Biochemist: A methionine juts from a target helix into a cluster of hydrophobic binder side chains at this site. The target is a Cro/CI family transcriptional regulator from Bacillota, possibly just one domain of it, and the binder is a 74-residue minibinder with three helices.

The target sequence is: MRKKKKSSFESSIHVYRAMARMTQQDLANRVGVSRQTIIQLERNKYNPSLLLAHDIANVFGVTIDDVFTFKETLNDDVEQEA

The starting binder sequence is: PSLDEDLEKLAKIILPPKVKGLKGQKAFSKAKKMKRKIVKDHNLSEEEADKVFDEPLIEKFEKVLEEYEKEQNQ

Co-folded model of the target and the binder:
């Protein structure tokens, strides 16, 4: 059975980076991706792999759910209110 | 409100007392909404938003954190 999900995650990466005083490049280096990948995550235009999401959360010492919030959780914002 | 003022508001939302524990969930939700509002209100291109929420946000956070810490040390 598959969730009826059609939206991307909403990220708080920019917040956690600012709190940790890390630039986009700094975070990219720490998790082994390009700066562009971090930028796309901050734009909420990129669905990260599970491992990437985990690695980012680990940099900040928090959980994936702390960094990434479902934007259209369980289709409530789209299916129920359409 | 200027872009600079809105970045300062965002930085204040994420100050350590507000983001610790259970209070942090509300602060981060508010911060995400504020980021979207800033992009929309100031008609930022994707490239402009990328830059604004990088080093400029870090600098604003450092400033508001310093002000907060001065208040604690009085």
């Amino acid at each position: 059975m598959r969730k009826k999900k059609k939206s991307s995650f909403e990220s708080s990466i920019h917040v956690y980076r600012a709190m940790a005083r890390m630039t986009q490049q700094d975070l990219a280096n720490r998790v082994g991706v390009s700066r562009q990948t971090i930028i796309q995550l901050e734009r909420n235009k990129y669905n990260p792999s599970l491992l990437l999401a985990h690695d980012i959360a680990n940099v900040f010492g928090v959980t994936i759910d702390d960094v990434f919030t479902f934007k259209e959780t369980l289709n409530d914002d789209v299916e129920q209110e359409a | 409100p200027s872009l600079d003022e809105d970045l300062e508001k965002l930085a204040k939302i994420i100050l350590p007392p507000k983001v610790k524990g259970l209070k942090g969930q509300k602060a981060f939700s508010k911060a995400k909404k504020m980021k979207r509002k800033i992009v929309k209100d100031h008609n930022l291109s994707e490239e402009e938003a990328d830059k604004v929420f990088d080093e400029p946000l870090i600098e604003k956070f450092e400033k508001v954190l310093e002000e907060y810490e001065k208040e604690q040390n009085q």

How do they fit together?

Structural biologist: Every structure and binding change here is a computational prediction rather than an observation. That methionine is target M19, and binder I14, V19, F28 and F61 gather around it. Binder helix 2 runs past target E10, S12, H14 and V15. Helix 3 lays hydrophobic side chains over target A18 and turns acidic ones toward target R17, R35, R43 and K45.

Biochemist: What does L57R, in binder helix 3, do?

Structural biologist: It is predicted to destabilize the complex severely. Binder L57 rests against target A18, a small nonpolar residue that suits a leucine. With arginine there, the binder cannot be placed reliably, so its new contacts are unknown. A long, charged side chain probably fits poorly against that methyl group. The starting design remains the current lead.

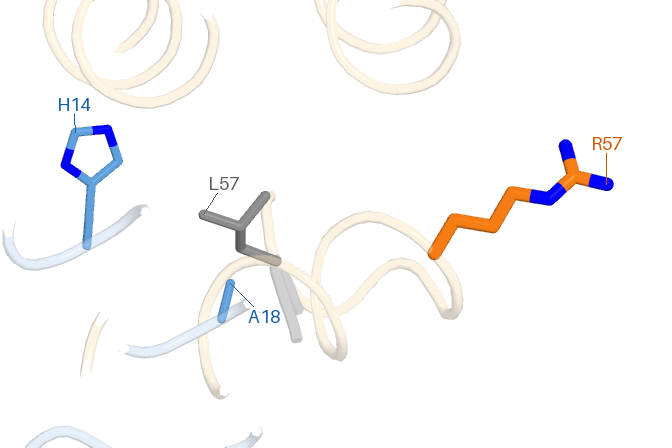
L57R is overlaid on the earlier design's pose near target H14 and A18, with the old side chain gray, the new one orange and target residues blue. Only one of the repeated predictions is pictured each time, with dashes for its possible hydrogen bonds; the text goes by what most predictions agree on, which may be fewer bonds.

Biochemist: How about L10Y/E47K, in helices 1 and 3?

Structural biologist: The pair is computed to be roughly neutral. Binder L10 has no persistent contact with the target, whereas the tyrosine reaches target H14, lying against it and forming a hydrogen bond. Binder E47 only grazes target R43, and the lysine finds no lasting partner. A gain may offset a loss, or neither may matter much. Neither mutation is kept.

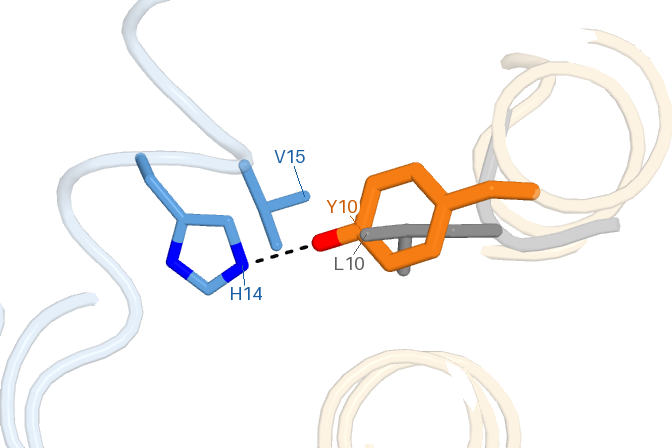
L10Y is shown with target H14 and V15.

Biochemist: And I58L, in helix 3?

Structural biologist: That is expected to hurt. Binder I58 nestles among target A18, R21, M22 and T23, and the leucine design gives no dependable binding arrangement. The two side chains match in size but branch at different carbons, so I infer that shape matters here as well as hydrophobicity. The isoleucine stays.

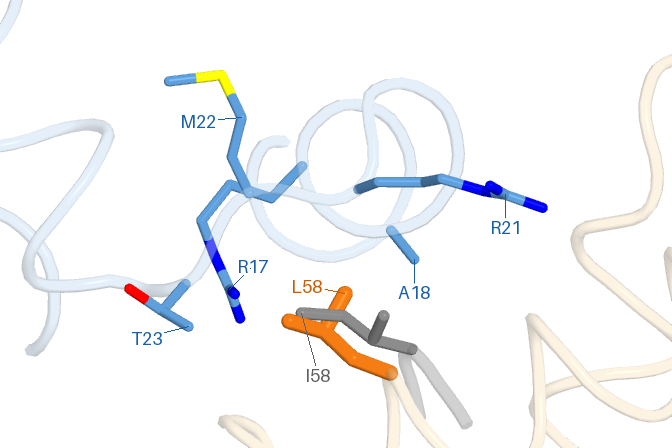
I58L is shown with target R17, A18, R21, M22 and T23.

Biochemist: What happens with F28T, in helix 2?

Structural biologist: F28T is predicted to stabilize the complex greatly. The phenylalanine lies across target V15, Y16 and M19. Threonine gives up M19 but still touches V15 and Y16, and it also meets target S12 and hydrogen-bonds to it. Its methyl and hydroxyl groups plausibly suit this border between nonpolar and polar surface better than a large ring does. This design becomes the current lead.

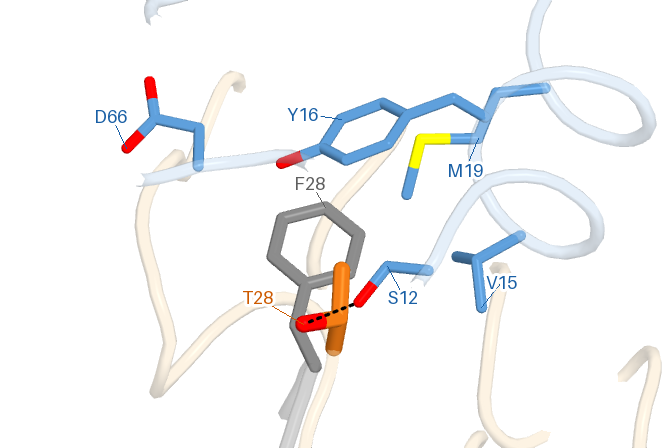
F28T is shown with target S12, V15, Y16, M19 and D66.

Biochemist: On that background, what does E46K in helix 3 do?

Structural biologist: It is computed to be strongly unfavorable. Binder E46 forms salt bridges with target R43 and K45. Lysine still leans on R43, but the bridges vanish, and a positive charge now sits beside positive neighbors. That reversal is the likely cause, and the current lead keeps its glutamate.

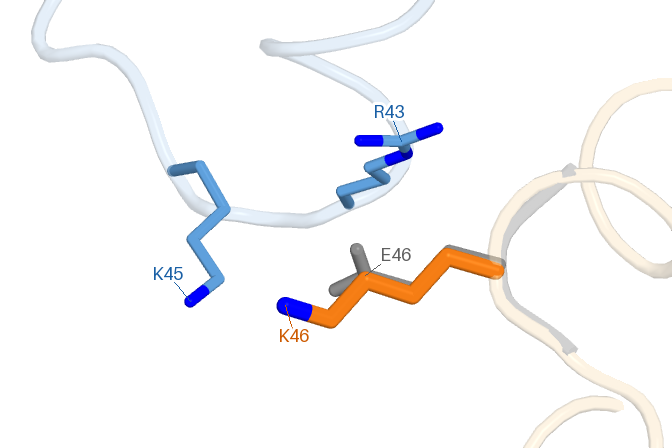
E46K is shown with target R43 and K45.

Biochemist: What about A31Q, in helix 2?

Structural biologist: This one is expected to hurt badly. Alanine and glutamine both touch target V15, but the effect shows one helical turn away, where binder T28 loses its packing against target S12, V15 and Y16. The longer side chain may wedge this stretch of helix away from the target. Alanine is retained.

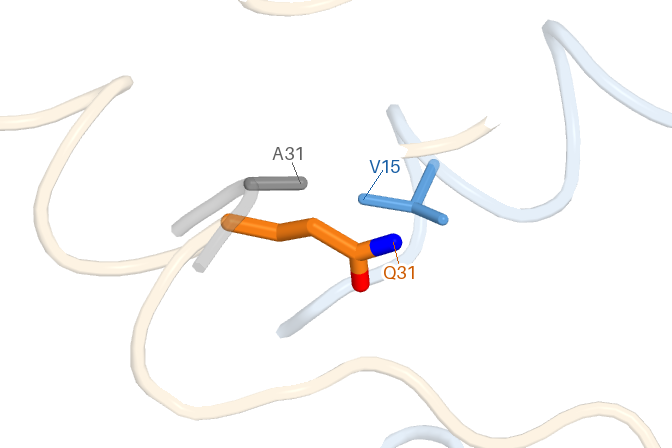
A31Q is shown with target V15.

Biochemist: How does T28S/D54G, in helices 2 and 3, fare?

Structural biologist: It is predicted to destabilize the complex sharply, and no trustworthy pose emerges. In the current lead, binder D54 makes salt bridges to target R17 and R35, sits against T23 and Q24, and hydrogen-bonds to the Q24 backbone. Glycine removes that side chain and tends to loosen helices. Serine at binder position 28 keeps a hydroxyl but lacks the methyl group that probably helps threonine fit against target V15 and Y16. The two effects cannot be separated here, and both mutations are dropped.

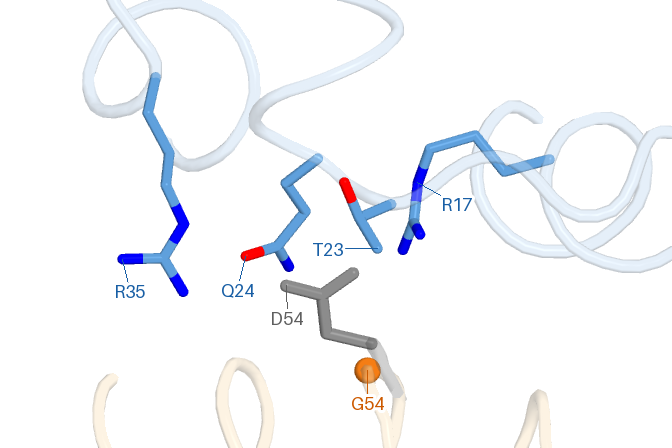
D54G is overlaid on the earlier design's pose, with target R17, T23, Q24 and R35.

Biochemist: And K18Y/Q25N, in helices 1 and 2?

Structural biologist: Together they are expected to help. In the current lead, binder K18 touches target M19 and hydrogen-bonds to its backbone, while tyrosine keeps only the packing. Binder Q25 contacts target T69 and hydrogen-bonds to it and to the D65 backbone, while the shorter asparagine has no steady partner. Meanwhile, binder G24 gains a backbone hydrogen bond to target Y16.

An aromatic ring often pairs well with methionine, and the loop may settle more comfortably. Still, with hydrogen bonds also lost, the contacts don't fully explain the gain, and neither mutation can take the credit alone. Both pass into the current lead.

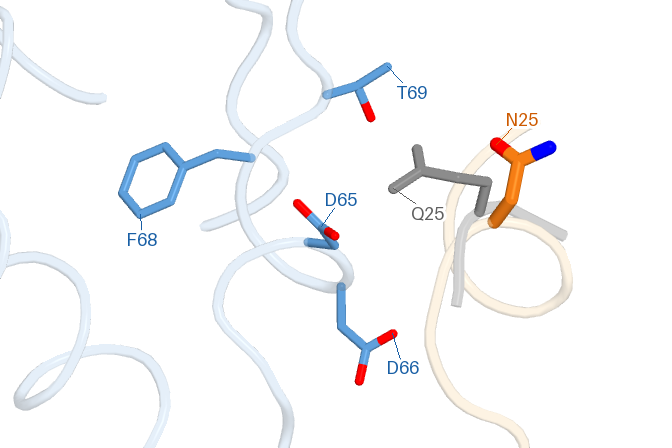
Q25N is shown with target D65, D66, F68 and T69.

Biochemist: What comes of K32N, in helix 2?

Structural biologist: It is computed to be favorable. Binder K32 lies along target E10 and S12 and hydrogen-bonds to T69. Asparagine stays against E10 and hydrogen-bonds to S12 instead, the same serine that binder T28 engages. A short amide may cost less to hold in place than a flexible lysine. The current lead now includes K32N.

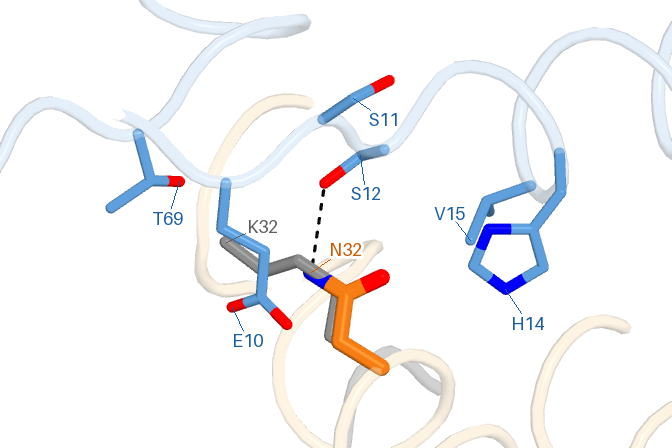
K32N is shown with target E10, S11, S12, H14, V15 and T69.

Biochemist: One turn along that helix, what about K35L?

Structural biologist: Predicted stability is essentially unchanged. Binder K35 rests on target H14 and hydrogen-bonds to the backbone of target E42. Leucine keeps the H14 contact and loses the bond, while binder A31 and F53 pick up packing against target V15 and H14, respectively. Extra nonpolar contact may compensate for the polar loss. The mutation is not carried forward.

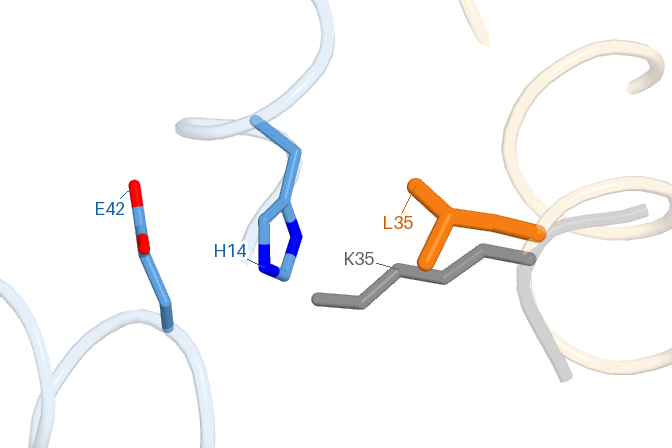
K35L is shown with target H14 and E42.

Biochemist: What does D4E/E62K do, in helices 1 and 3?

Structural biologist: It is expected neither to help nor to hurt. Binder position 4 makes no sustained target contact with either acid. Binder E62 lies against target R21 without a salt bridge, and lysine does likewise. That may be why a charge reversal is tolerated here, unlike at binder E46. The current lead stands.

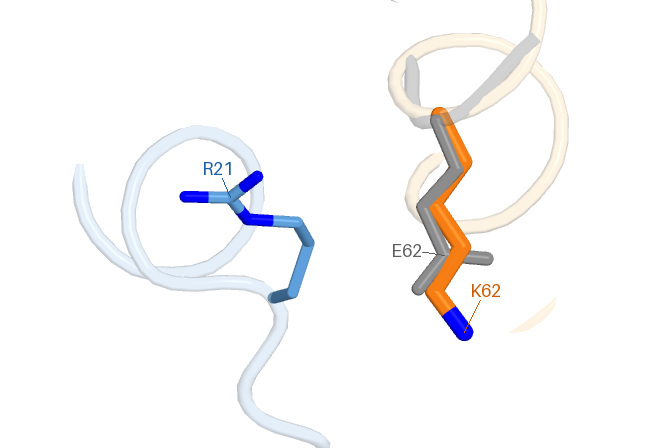
E62K is shown with target R21.

Biochemist: And K9E/Y68W, also in helices 1 and 3?

Structural biologist: That design is computed to be about level with the current lead. Neither binder position engages the target consistently, before or after mutation, so the reversed charge and larger ring presumably have little to act on. Neither is adopted.

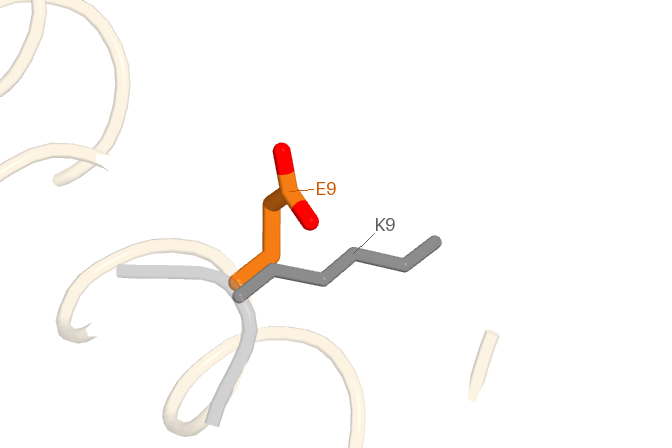
K9E is shown, with no target residue near enough to draw.

Biochemist: What about E62K by itself?

Structural biologist: It is predicted to leave the complex about as stable as before. Lysine again takes over the glutamate's contact with target R21. Binder Y18 also gains a hydrogen bond to R21, but that brings no evident benefit, so an added bond need not mean a better design. Binder E62 stays.

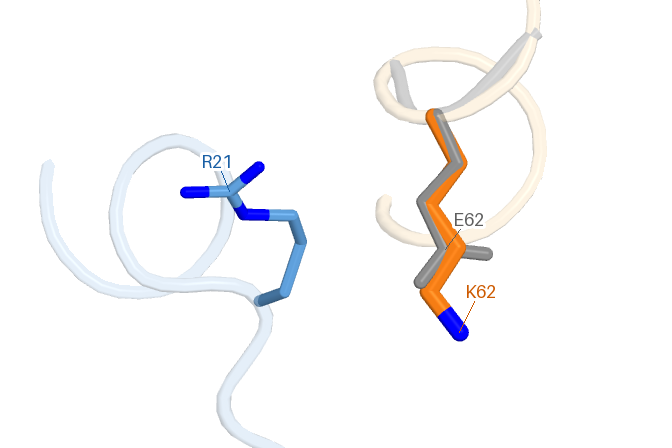
The single mutation E62K is shown beside target R21.

Biochemist: How does G24Y fare, in the loop between helices 1 and 2?

Structural biologist: It is computed to be unfavorable. Binder G24 uses its backbone to hydrogen-bond with target Y16 and D66. Tyrosine replaces those bonds with packing against target Y16, M19 and V62. Next door, binder K23 loses both its hydrogen bond to the target G61 backbone and its contact with V62. Glycine probably allows a close approach or backbone shape that a bulky residue prevents, and the current lead keeps it.

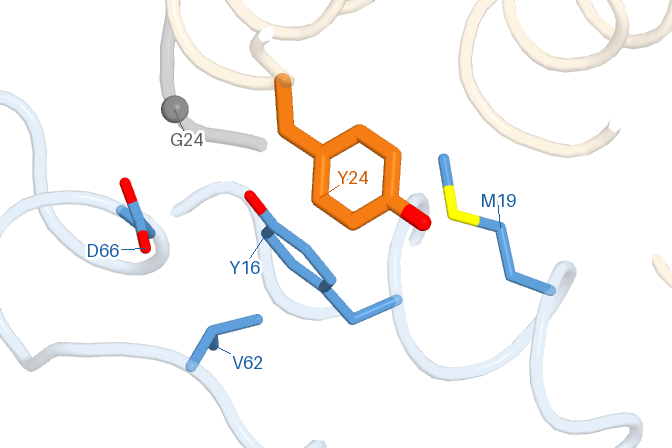
G24Y is shown with target Y16, M19, V62 and D66.

Biochemist: What is the effect of R36K, in helix 2?

Structural biologist: The swap is expected to make little difference. Arginine and lysine each form a salt bridge with target E10, which suggests that positive charge matters more here than the group carrying it. Binder R36 is retained.

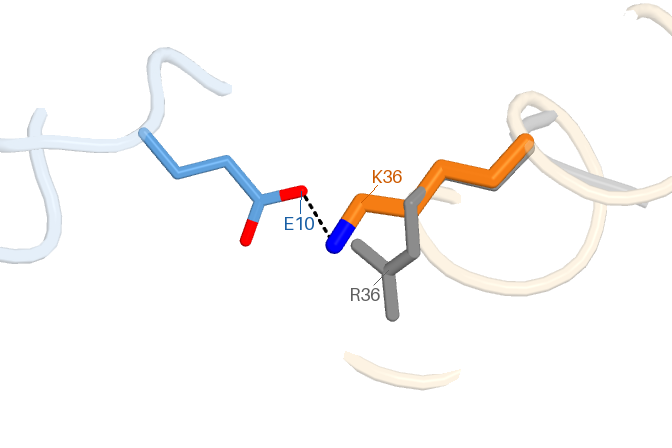
R36K is shown with target E10.

Biochemist: And D54Q, in helix 3?

Structural biologist: D54Q is predicted to destabilize the complex greatly. Glutamine still touches target Q24 and hydrogen-bonds to its backbone, but the salt bridges to target R17 and R35 disappear, along with the T23 contact. Binder D50 also loses its backbone hydrogen bond to Q24. A short, negatively charged side chain seems to be what these arginines need, which also fits the T28S/D54G result. The aspartate stays.

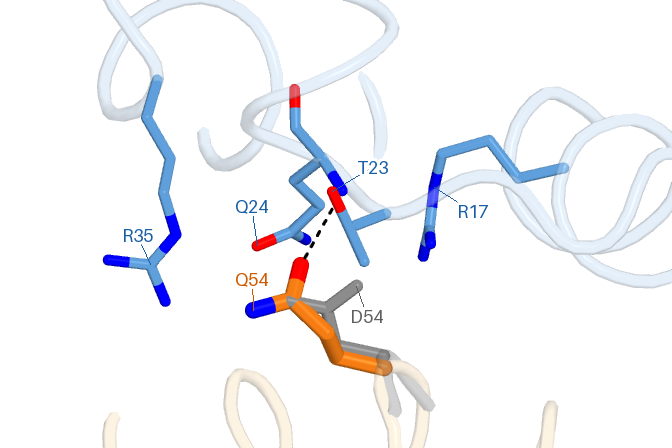
D54Q is shown with target R17, T23, Q24 and R35.

Biochemist: Which design comes out best overall?

Structural biologist: The one carrying K18Y/Q25N/F28T/K32N. It is computed to be far more favorable than the starting design, and its interface is predicted with confidence.

Its sequence is: PSLDEDLEKLAKIILPPYVKGLKGNKATSKANKMKRKIVKDHNLSEEEADKVFDEPLIEKFEKVLEEYEKEQNQ

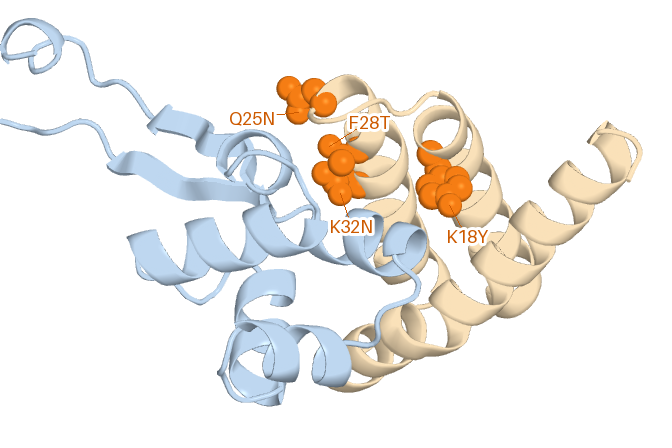
The whole final complex is shown with the target pale blue, the binder pale orange and the side chains that differ from the start as orange spheres.

Biochemist: So what does this target want from a binder?

Structural biologist: The predictions favor acids on helix 3 facing the target's basic residues: binder D54 against R17 and R35, and binder E46 against R43 and K45. Binder D50 also pairs with target R43, though no design varies it. Nearby, they favor well-fitted hydrophobic side chains, with binder L57 on target A18 and the beta-branched binder I58 against target R21, M22 and T23. Binder I14, Y18 and F61 cover target M19, although I14 and F61 are untested and Y18 is only introduced together with N25.

On helix 2, they favor compact residues: threonine at 28 and asparagine at 32 to hydrogen-bond with target S12, and alanine at 31 near target V15. Either arginine or lysine at binder position 36 can pair with target E10, and glycine at 24 lets the binder's loop bond through its backbone. Binder positions 4, 9, 10, 35, 47, 62 and 68 tolerate the substitutions tried, without a clear gain.

The changes to avoid, by these predictions, are reversing the charge at binder position 46, removing it at 54, putting arginine at 57, shifting the branch point at 58, and adding bulk at 24, 28 or 31.